Client: The target is a helix-turn-helix domain protein from an uncultured Caudovirales phage, possibly just one domain of the full protein.

Its sequence: MSARARATDPWTSMDAAMRVATQPLKSRILYLFEEHRYPLTDEQLIALYRKQAISYRWSLASDSGIRSRRSELVDEGELIDTGRTELTVSGRHTTLWGLPWLLS

The starting design, an 80-residue minibinder: SEEYRRNAERLLSLIQQVQAIQDDLVAGKPVSQEQLDRVNSMIAELESLSFSDPRYRFVKKLVKVALTFAREQLEKRLAQ

Here is the predicted structure of the unmutated complex.
């Protein structure tokens, strides 16, 4: 059976779509939030990216690059400030970011 | 529904076109205004697609991000 014969199967089509759509770093970050399903601080996002990049064979990304793309996603409304914070290792409060459609 | 299936097929077609543009940009091939115009048309087509399935709605968002990135890269190179 060809992959085309399963074009109506959402997950078969979505796997191919995800590979193409996640080439830019900004898309990878958005994908990680969807896969994770819970809000993340920047530090947690950076750690998650490093872990999952091995599995997905993604290129390395700098901490600042990830923070910048996250900030852009927030400016664009794709991520939001959840109004919650977590403590860093140093004891400072940092914002928990999240996908609007997964909050509530 | 038949409209839902048609929209899913259009989304998959857009994804293939995005891949082609991404491949050209990575390869460092010359860019043109025609490519930028095509990307703008693809964004408009993408925005016209509606999905009730949240998984397809999310893929639409990812494709929008990828197209916007491609547009930015094309604009940057055309300005050089």
């Amino acid at each position: 059976m060809s992959a085309r014969a399963r074009a109506t199967d959402p997950w078969t089509s979505m796997d191919a779509a995800m590979r193409v759509a996640t080439q830019p770093l900004k898309s990878r970050i958005l994908y990680l939030f969807e896969e994770h399903r819970y809000p993340l601080t920047d530090e947690q996002l950076i750690a998650l990216y490093r872990k999952q990049a091995i599995s997905y064979r993604w290129s390395l990304a700098s901490d600042s690059g990830i923070r910048s793309r996250r900030s852009e996603l927030v400016d664009e409304g794709e991520l939001i400030d959840t109004g919650r914070t977590e403590l860093t290792v140093s004891g400072r409060h940092t914002t928990l970011w999240g996908l609007p459609w997964l909050l509530s | 529904s038949e409209e839902y299936r048609r929209n899913a097929e259009r989304l998959l077609s857009l994804i293939q076109q995005v891949q082609a543009i991404q491949d050209d940009l990575v390869a460092g091939k010359p860019v043109s205004q025609e490519q930028l115009d095509r990307v703008n048309s693809m964004i408009a087509e993408l925005e016209s697609l509606s999905f009730s399935d949240p998984r397809y709605r999310f893929v639409k968002k990812l494709v929008k991000v990828a197209l916007t990135f491609a547009r930015e890269q094309l604009e940057k190179r055309l300005a050089q």

What site does it occupy?

Consultant: A mostly helical surface, where the target's nonpolar Met14, Ala17, Met18, Val20, Pro24 and Leu30 lie alongside Tyr31, Trp101 and the acidic Glu34 and Glu78. The binder faces it with helices 1 and 3. All structures and outcomes here are computed, with nothing measured in a lab. Each design is compared with its parent, the best design so far.

Client: Binder Val59, in helix 3, rests against target Met14 and Met18. Hypothetically, would Val59Leu make binding worse or better?

Consultant: Far better, by prediction, so this becomes the parent. Leucine keeps both methionines and reaches target Ala17, while binder Leu62 picks up target Tyr31. The extra carbon probably fills a nonpolar hollow more completely.

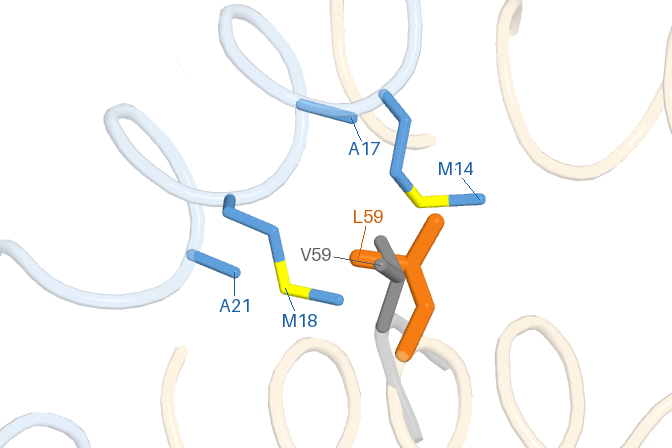
Val59Leu beside target Met14, Ala17 and Met18, with the old side chain gray, the new one orange and target residues blue. These views use one predicted model apiece and draw its polar contacts as dashes; a bond that most other predictions lack is treated as absent in the text.

Client: Binder Phe58 touches target Leu30, Tyr31, Glu34 and Trp101, and binder Phe69 touches target Pro24. What happens to binding with Phe58Leu+Phe69Lys?

Consultant: It likely drops sharply, and no reliable bound arrangement emerges. Removing two aromatic rings from helix 3 may cost too much packing, though neither substitution can be blamed alone.

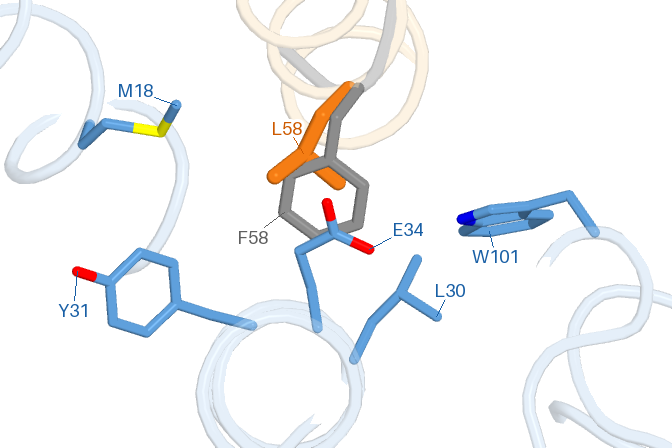
Phe58Leu, laid onto the parent's pose, near target Leu30, Tyr31, Glu34 and Trp101.

Client: Binder Lys61 forms a salt bridge with target Glu78 and leans on target Trp101. Does Lys61Arg do anything to binding at all?

Consultant: Yes, it weakens predicted binding. Arginine keeps both partners and adds target Leu30, but nearby contacts shuffle: despite some gains, binder Phe58 loses target Trp101 and binder Leu62 loses target Ala21. The broader charged group may unsettle its neighbours.

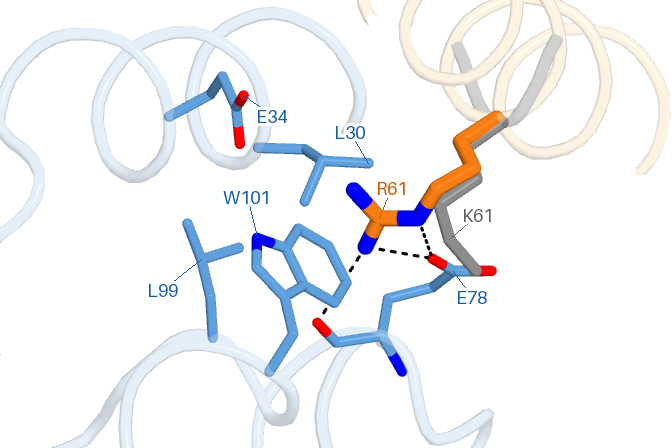
Lys61Arg near target Leu30, Glu78 and Trp101.

Client: In helix 1, binder Ile15 meets target Ala17 and Val20. Does Ile15Val show enhanced affinity over the parent?

Consultant: Yes, predicted affinity is enhanced, and the substitution is carried forward. Valine holds both contacts, although binder Leu62 loses target Ala21. A smaller side chain may let the helices sit together more comfortably.

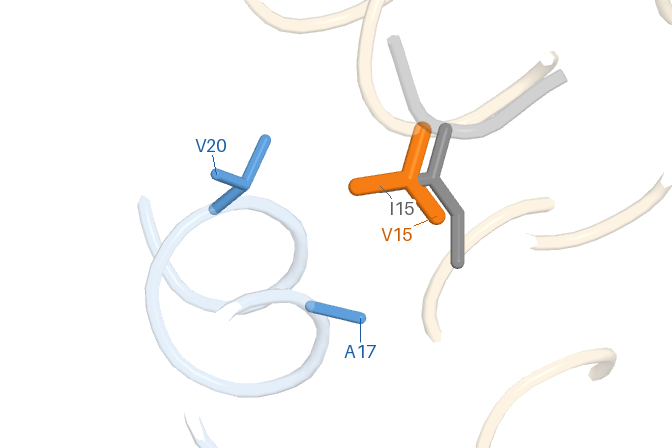
Ile15Val facing target Ala17 and Val20.

Client: Binder Gln19 lies against target Val20. Does Gln19Glu compromise binding?

Consultant: No, it is predicted to roughly match the parent, which stays. Glutamate touches the same valine, presumably through the carbon stem it shares with glutamine, and its charge finds no target partner.

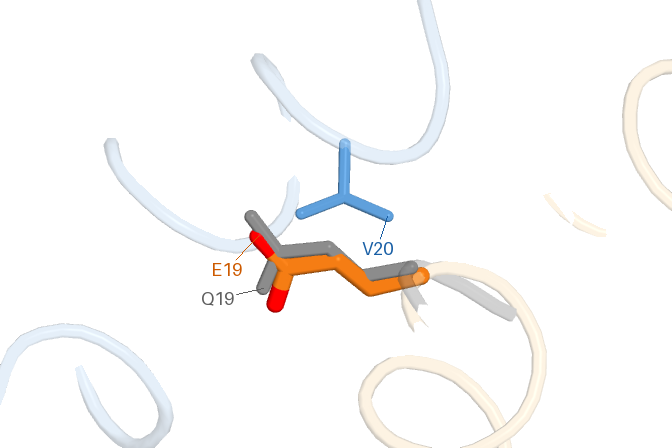
Gln19Glu beside target Val20.

Client: Binder Leu12, in helix 1, contacts target Ser13. Would Leu12Phe make this a worse binder or a better one?

Consultant: Neither, as modelled, so leucine remains. The ring touches target Met14 and Ala17 as well as Ser13, but the added contact brings no clear benefit.

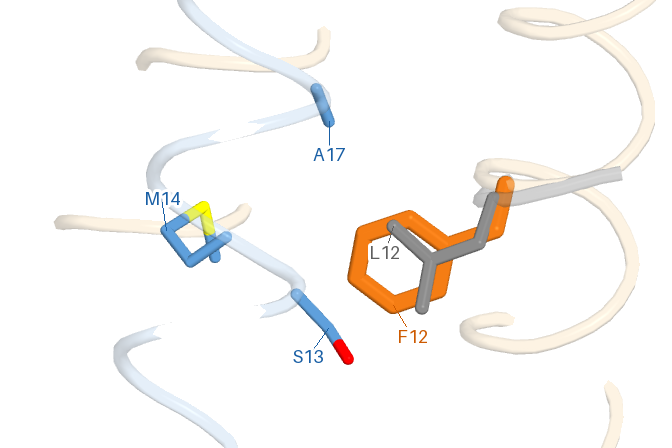
Leu12Phe near target Ser13, Met14 and Ala17.

Client: And what happens to binding with Leu12Ile, at that same contact with target Ser13?

Consultant: It likely stays put, and the parent is unchanged. Isoleucine leaves the serine and only grazes target Ala17. Since neither more nor less contact matters much, this position seems peripheral.

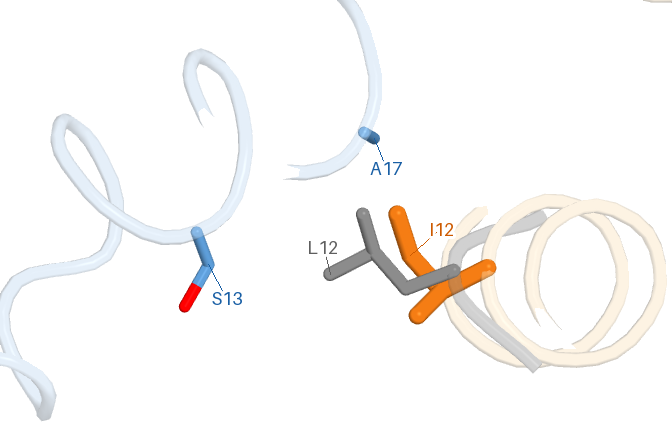
Leu12Ile near target Ser13 and Ala17.

Client: Binder Val15 sits against target Ala17 and Val20. Does Val15Tyr affect binding at all?

Consultant: Yes, it greatly weakens predicted binding, and the binder can't be placed with confidence. With valine ahead of isoleucine and tyrosine far behind, space here is probably tight.

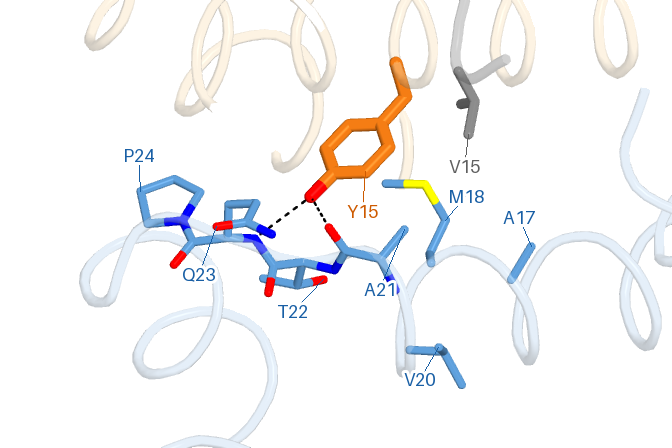
Val15Tyr with target Ala17, Val20, Ala21 and their neighbours.

Client: Binder Leu59 touches target Met14, Ala17 and Met18. Does going back, with Leu59Val, enhance affinity?

Consultant: No, computed affinity is much diminished. The contact with target Ala17 disappears again, supporting the idea that leucine's reach is what matters.

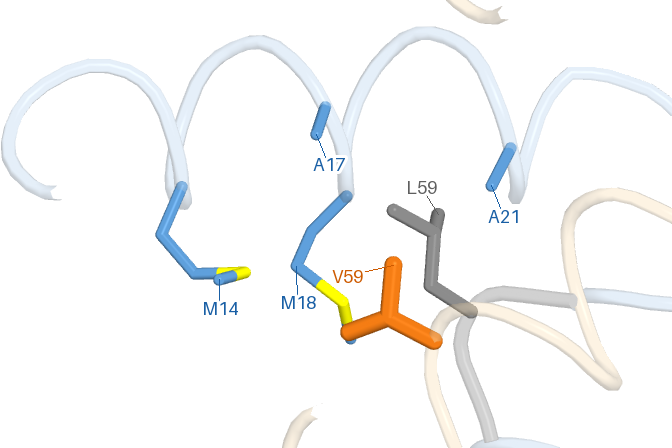
Leu59Val beside target Met14, Ala17 and Met18.

Client: Binder Leu62, in helix 3, nestles among target Met18, Thr22, Ser27, Leu30 and Tyr31. Does Leu62Ile compromise binding?

Consultant: Yes, severely, in the prediction. Isoleucine trades target Met18 and Thr22 for Ala21. Binder Arg55 gains target Trp11, but binder Gln22 loses its hydrogen bond to the target backbone. The two side chains are the same size, so branching closer to the main chain probably spoils the fit.

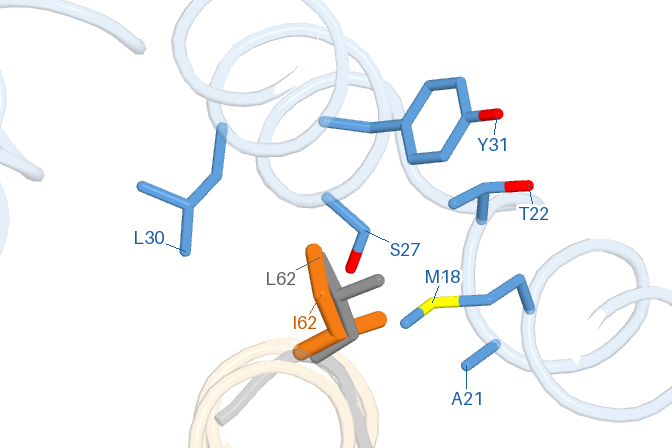
Leu62Ile among target Met18, Ala21, Thr22, Ser27, Leu30 and Tyr31.

Client: That Gln22, in binder helix 1, bonds to the backbone of target Val20 and touches target Gln23. Would Gln22Gly make binding worse or better?

Consultant: Far worse, by prediction. Glycine has no lasting contact with the target. Losing the hydrogen bond and packing is a plausible cause, and glycine may also loosen the helix.

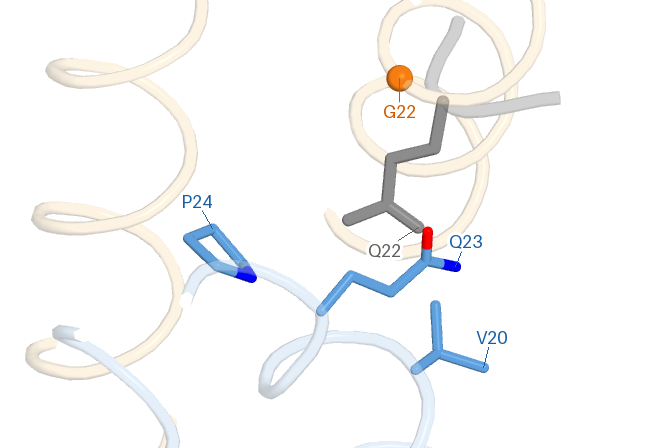
Gln22Gly near target Val20, Gln23 and Pro24.

Client: What happens with Gln22Asn, which still offers an amide where glutamine bonds to target Val20?

Consultant: Binding likely falls a long way. Asparagine touches target Gln23, and binder Arg55 gains target Trp11, but the hydrogen bond is gone. One carbon shorter, the side chain apparently can't reach.

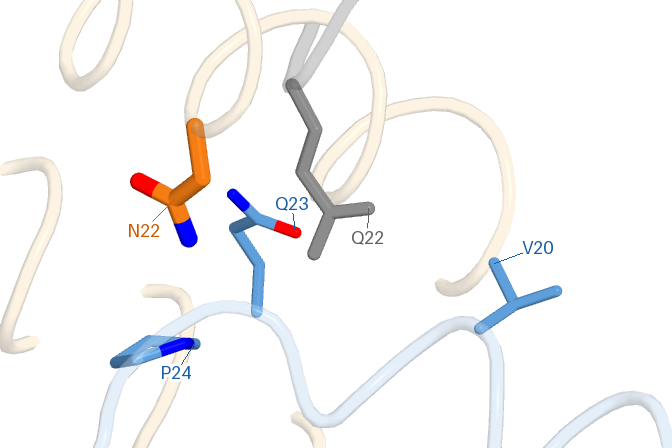
Gln22Asn near target Val20, Gln23 and Pro24.

Client: Binder Val65, in helix 3, rests on target Lys26 and Ser27. Does Val65Thr do anything to binding?

Consultant: Not really, it's predicted to be neutral and isn't kept. Threonine preserves both contacts, though binder Leu62 loses target Tyr31. It has nearly valine's shape, and these polar neighbours probably tolerate a hydroxyl.

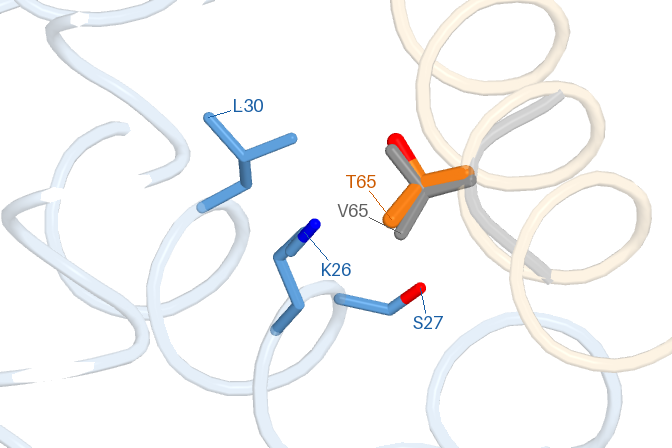
Val65Thr beside target Lys26, Ser27 and Leu30.

Client: Returning to binder Gln22 and its partners, target Val20 and Gln23, does Gln22Val enhance affinity?

Consultant: No, modelled affinity is greatly diminished. Valine touches target Gln23, but its side chain cannot hydrogen bond. A new salt bridge from binder Arg55 to target Asp15 and a contact from binder Leu62 to target Ala21 apparently don't compensate.

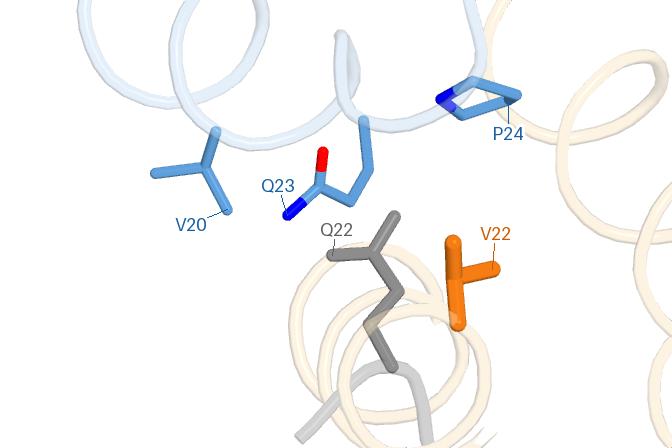
Gln22Val near target Val20, Gln23 and Pro24.

Client: Gln22Thr+Ala66Phe replaces that same glutamine along with binder Ala66, which sits against target Ala21 and Pro24. Does the pair compromise binding?

Consultant: Yes, predicted binding suffers heavily, with no dependable picture of the complex. Threonine may be too short for the hydrogen bond and phenylalanine too large for alanine's space. Other replacements of Gln22 are very costly alone, so this says little about position 66.

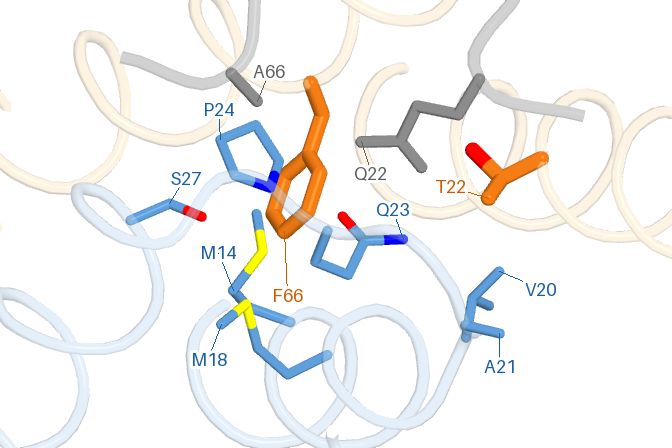
Gln22Thr+Ala66Phe with target Val20, Ala21, Gln23, Pro24 and their neighbours.

Client: In the parent, binder Arg55 forms a salt bridge with target Glu35, and binder Val65 touches target Lys26 and Ser27. Would Arg55Lys+Val65Ile make binding worse or better?

Consultant: Better, as computed, and this becomes the parent. Lysine gives up that bridge and just brushes target Met14 and Met18, while isoleucine keeps valine's partners. Binder Lys61 adds packing against target Glu78, and binder Leu62 loses target Tyr31. Isoleucine may fill its space better, but the contacts don't clearly explain the gain, and neither substitution can take sole credit.

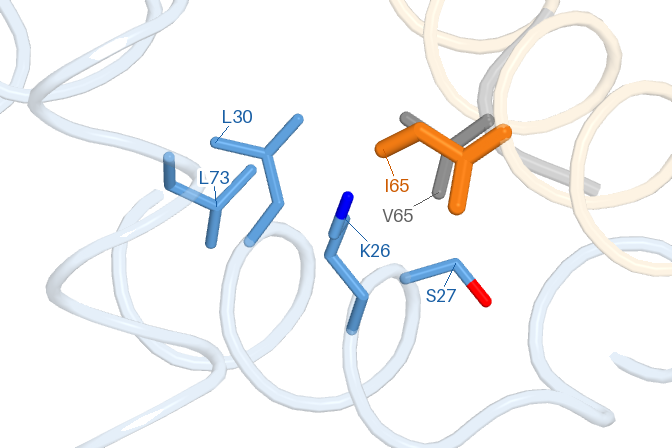
Val65Ile beside target Lys26, Ser27, Leu30 and Leu73.

Client: Binder Phe69, further along helix 3, lies on target Pro24. What happens to binding with Phe69Met?

Consultant: It likely goes down. Methionine still meets the proline, but binder Val18 loses its contact with target Val20, and binder Gln22 its hydrogen bond. Target Ala21 now touches binder Leu62 instead of Ala66. A flat ring against proline may steady this end of the interface better than a flexible chain does.

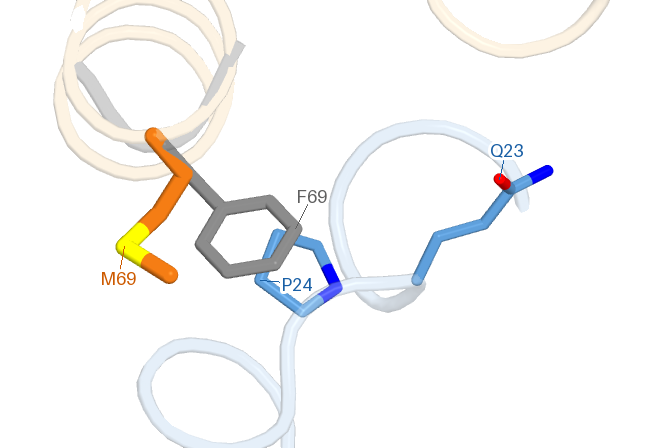
Phe69Met near target Gln23 and Pro24.

Client: Binder Lys61 touches target Trp101 and pairs with target Glu78. Does Lys61Tyr change binding at all?

Consultant: Yes, it is expected to weaken it drastically, and the binder's placement becomes uncertain. Tyrosine removes the positive charge and adds a bulky ring. Since arginine also falls short, both charge and a slim shape probably count.

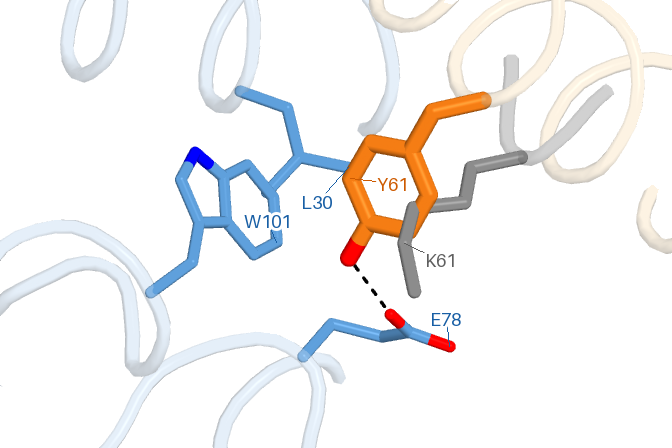
Lys61Tyr near target Leu30, Glu78 and Trp101.

Client: Binder Val26, in helix 1, only skims target Gln23. Does Val26Leu show enhanced affinity over the parent?

Consultant: No, predicted affinity is comparable, so valine stays. Leucine makes no persistent target contact, which suggests this position lies at the fringe of the site.

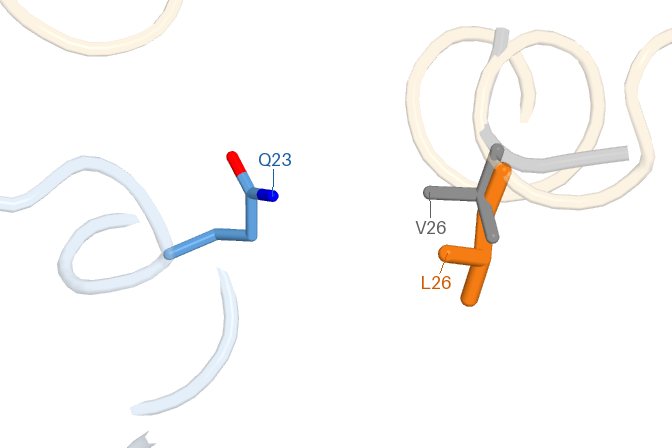
Val26Leu near target Gln23.

Client: Which design comes out best overall?

Consultant: The one carrying Ile15Val+Arg55Lys+Val59Leu+Val65Ile. It is predicted to bind far better than the starting design, and its interface is modelled with confidence.

Its sequence: SEEYRRNAERLLSLVQQVQAIQDDLVAGKPVSQEQLDRVNSMIAELESLSFSDPKYRFLKKLVKIALTFAREQLEKRLAQ

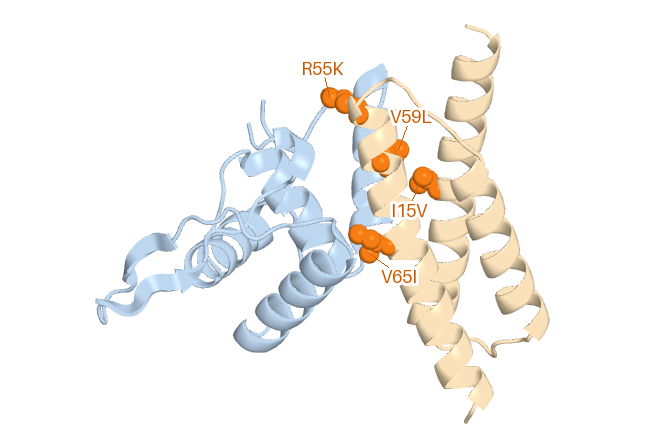
The whole final complex, with the target pale blue, the binder pale orange and side chains that differ from the start as orange spheres.

Client: So what does this target want from a binder?

Consultant: The predictions favor closely fitted nonpolar side chains, supported by a hydrogen bond and a salt bridge. On binder helix 3, that means Leu59 reaching target Met14, Ala17 and Met18, and Leu62 against target Ser27 and Leu30. Lysine suits position 61, by target Glu78 and Trp101, and phenylalanine suits 69, over target Pro24. Binder Phe58 and Ala66 are sensible to keep, as are Lys55 and Ile65 together, though the evidence for all four comes from paired substitutions.

On binder helix 1, they favor a compact Val15 against target Ala17 and Val20, and glutamine at 22, long enough to hydrogen bond to the target backbone. Binder positions 12, 19 and 26 appear tolerant of the substitutions tried.

They argue against a large ring at 15, shorter side chains at 22, valine at 59, isoleucine at 62, arginine or tyrosine at 61, and methionine at 69. At these positions, even a chemically similar replacement can cost predicted binding when its length or branching differs.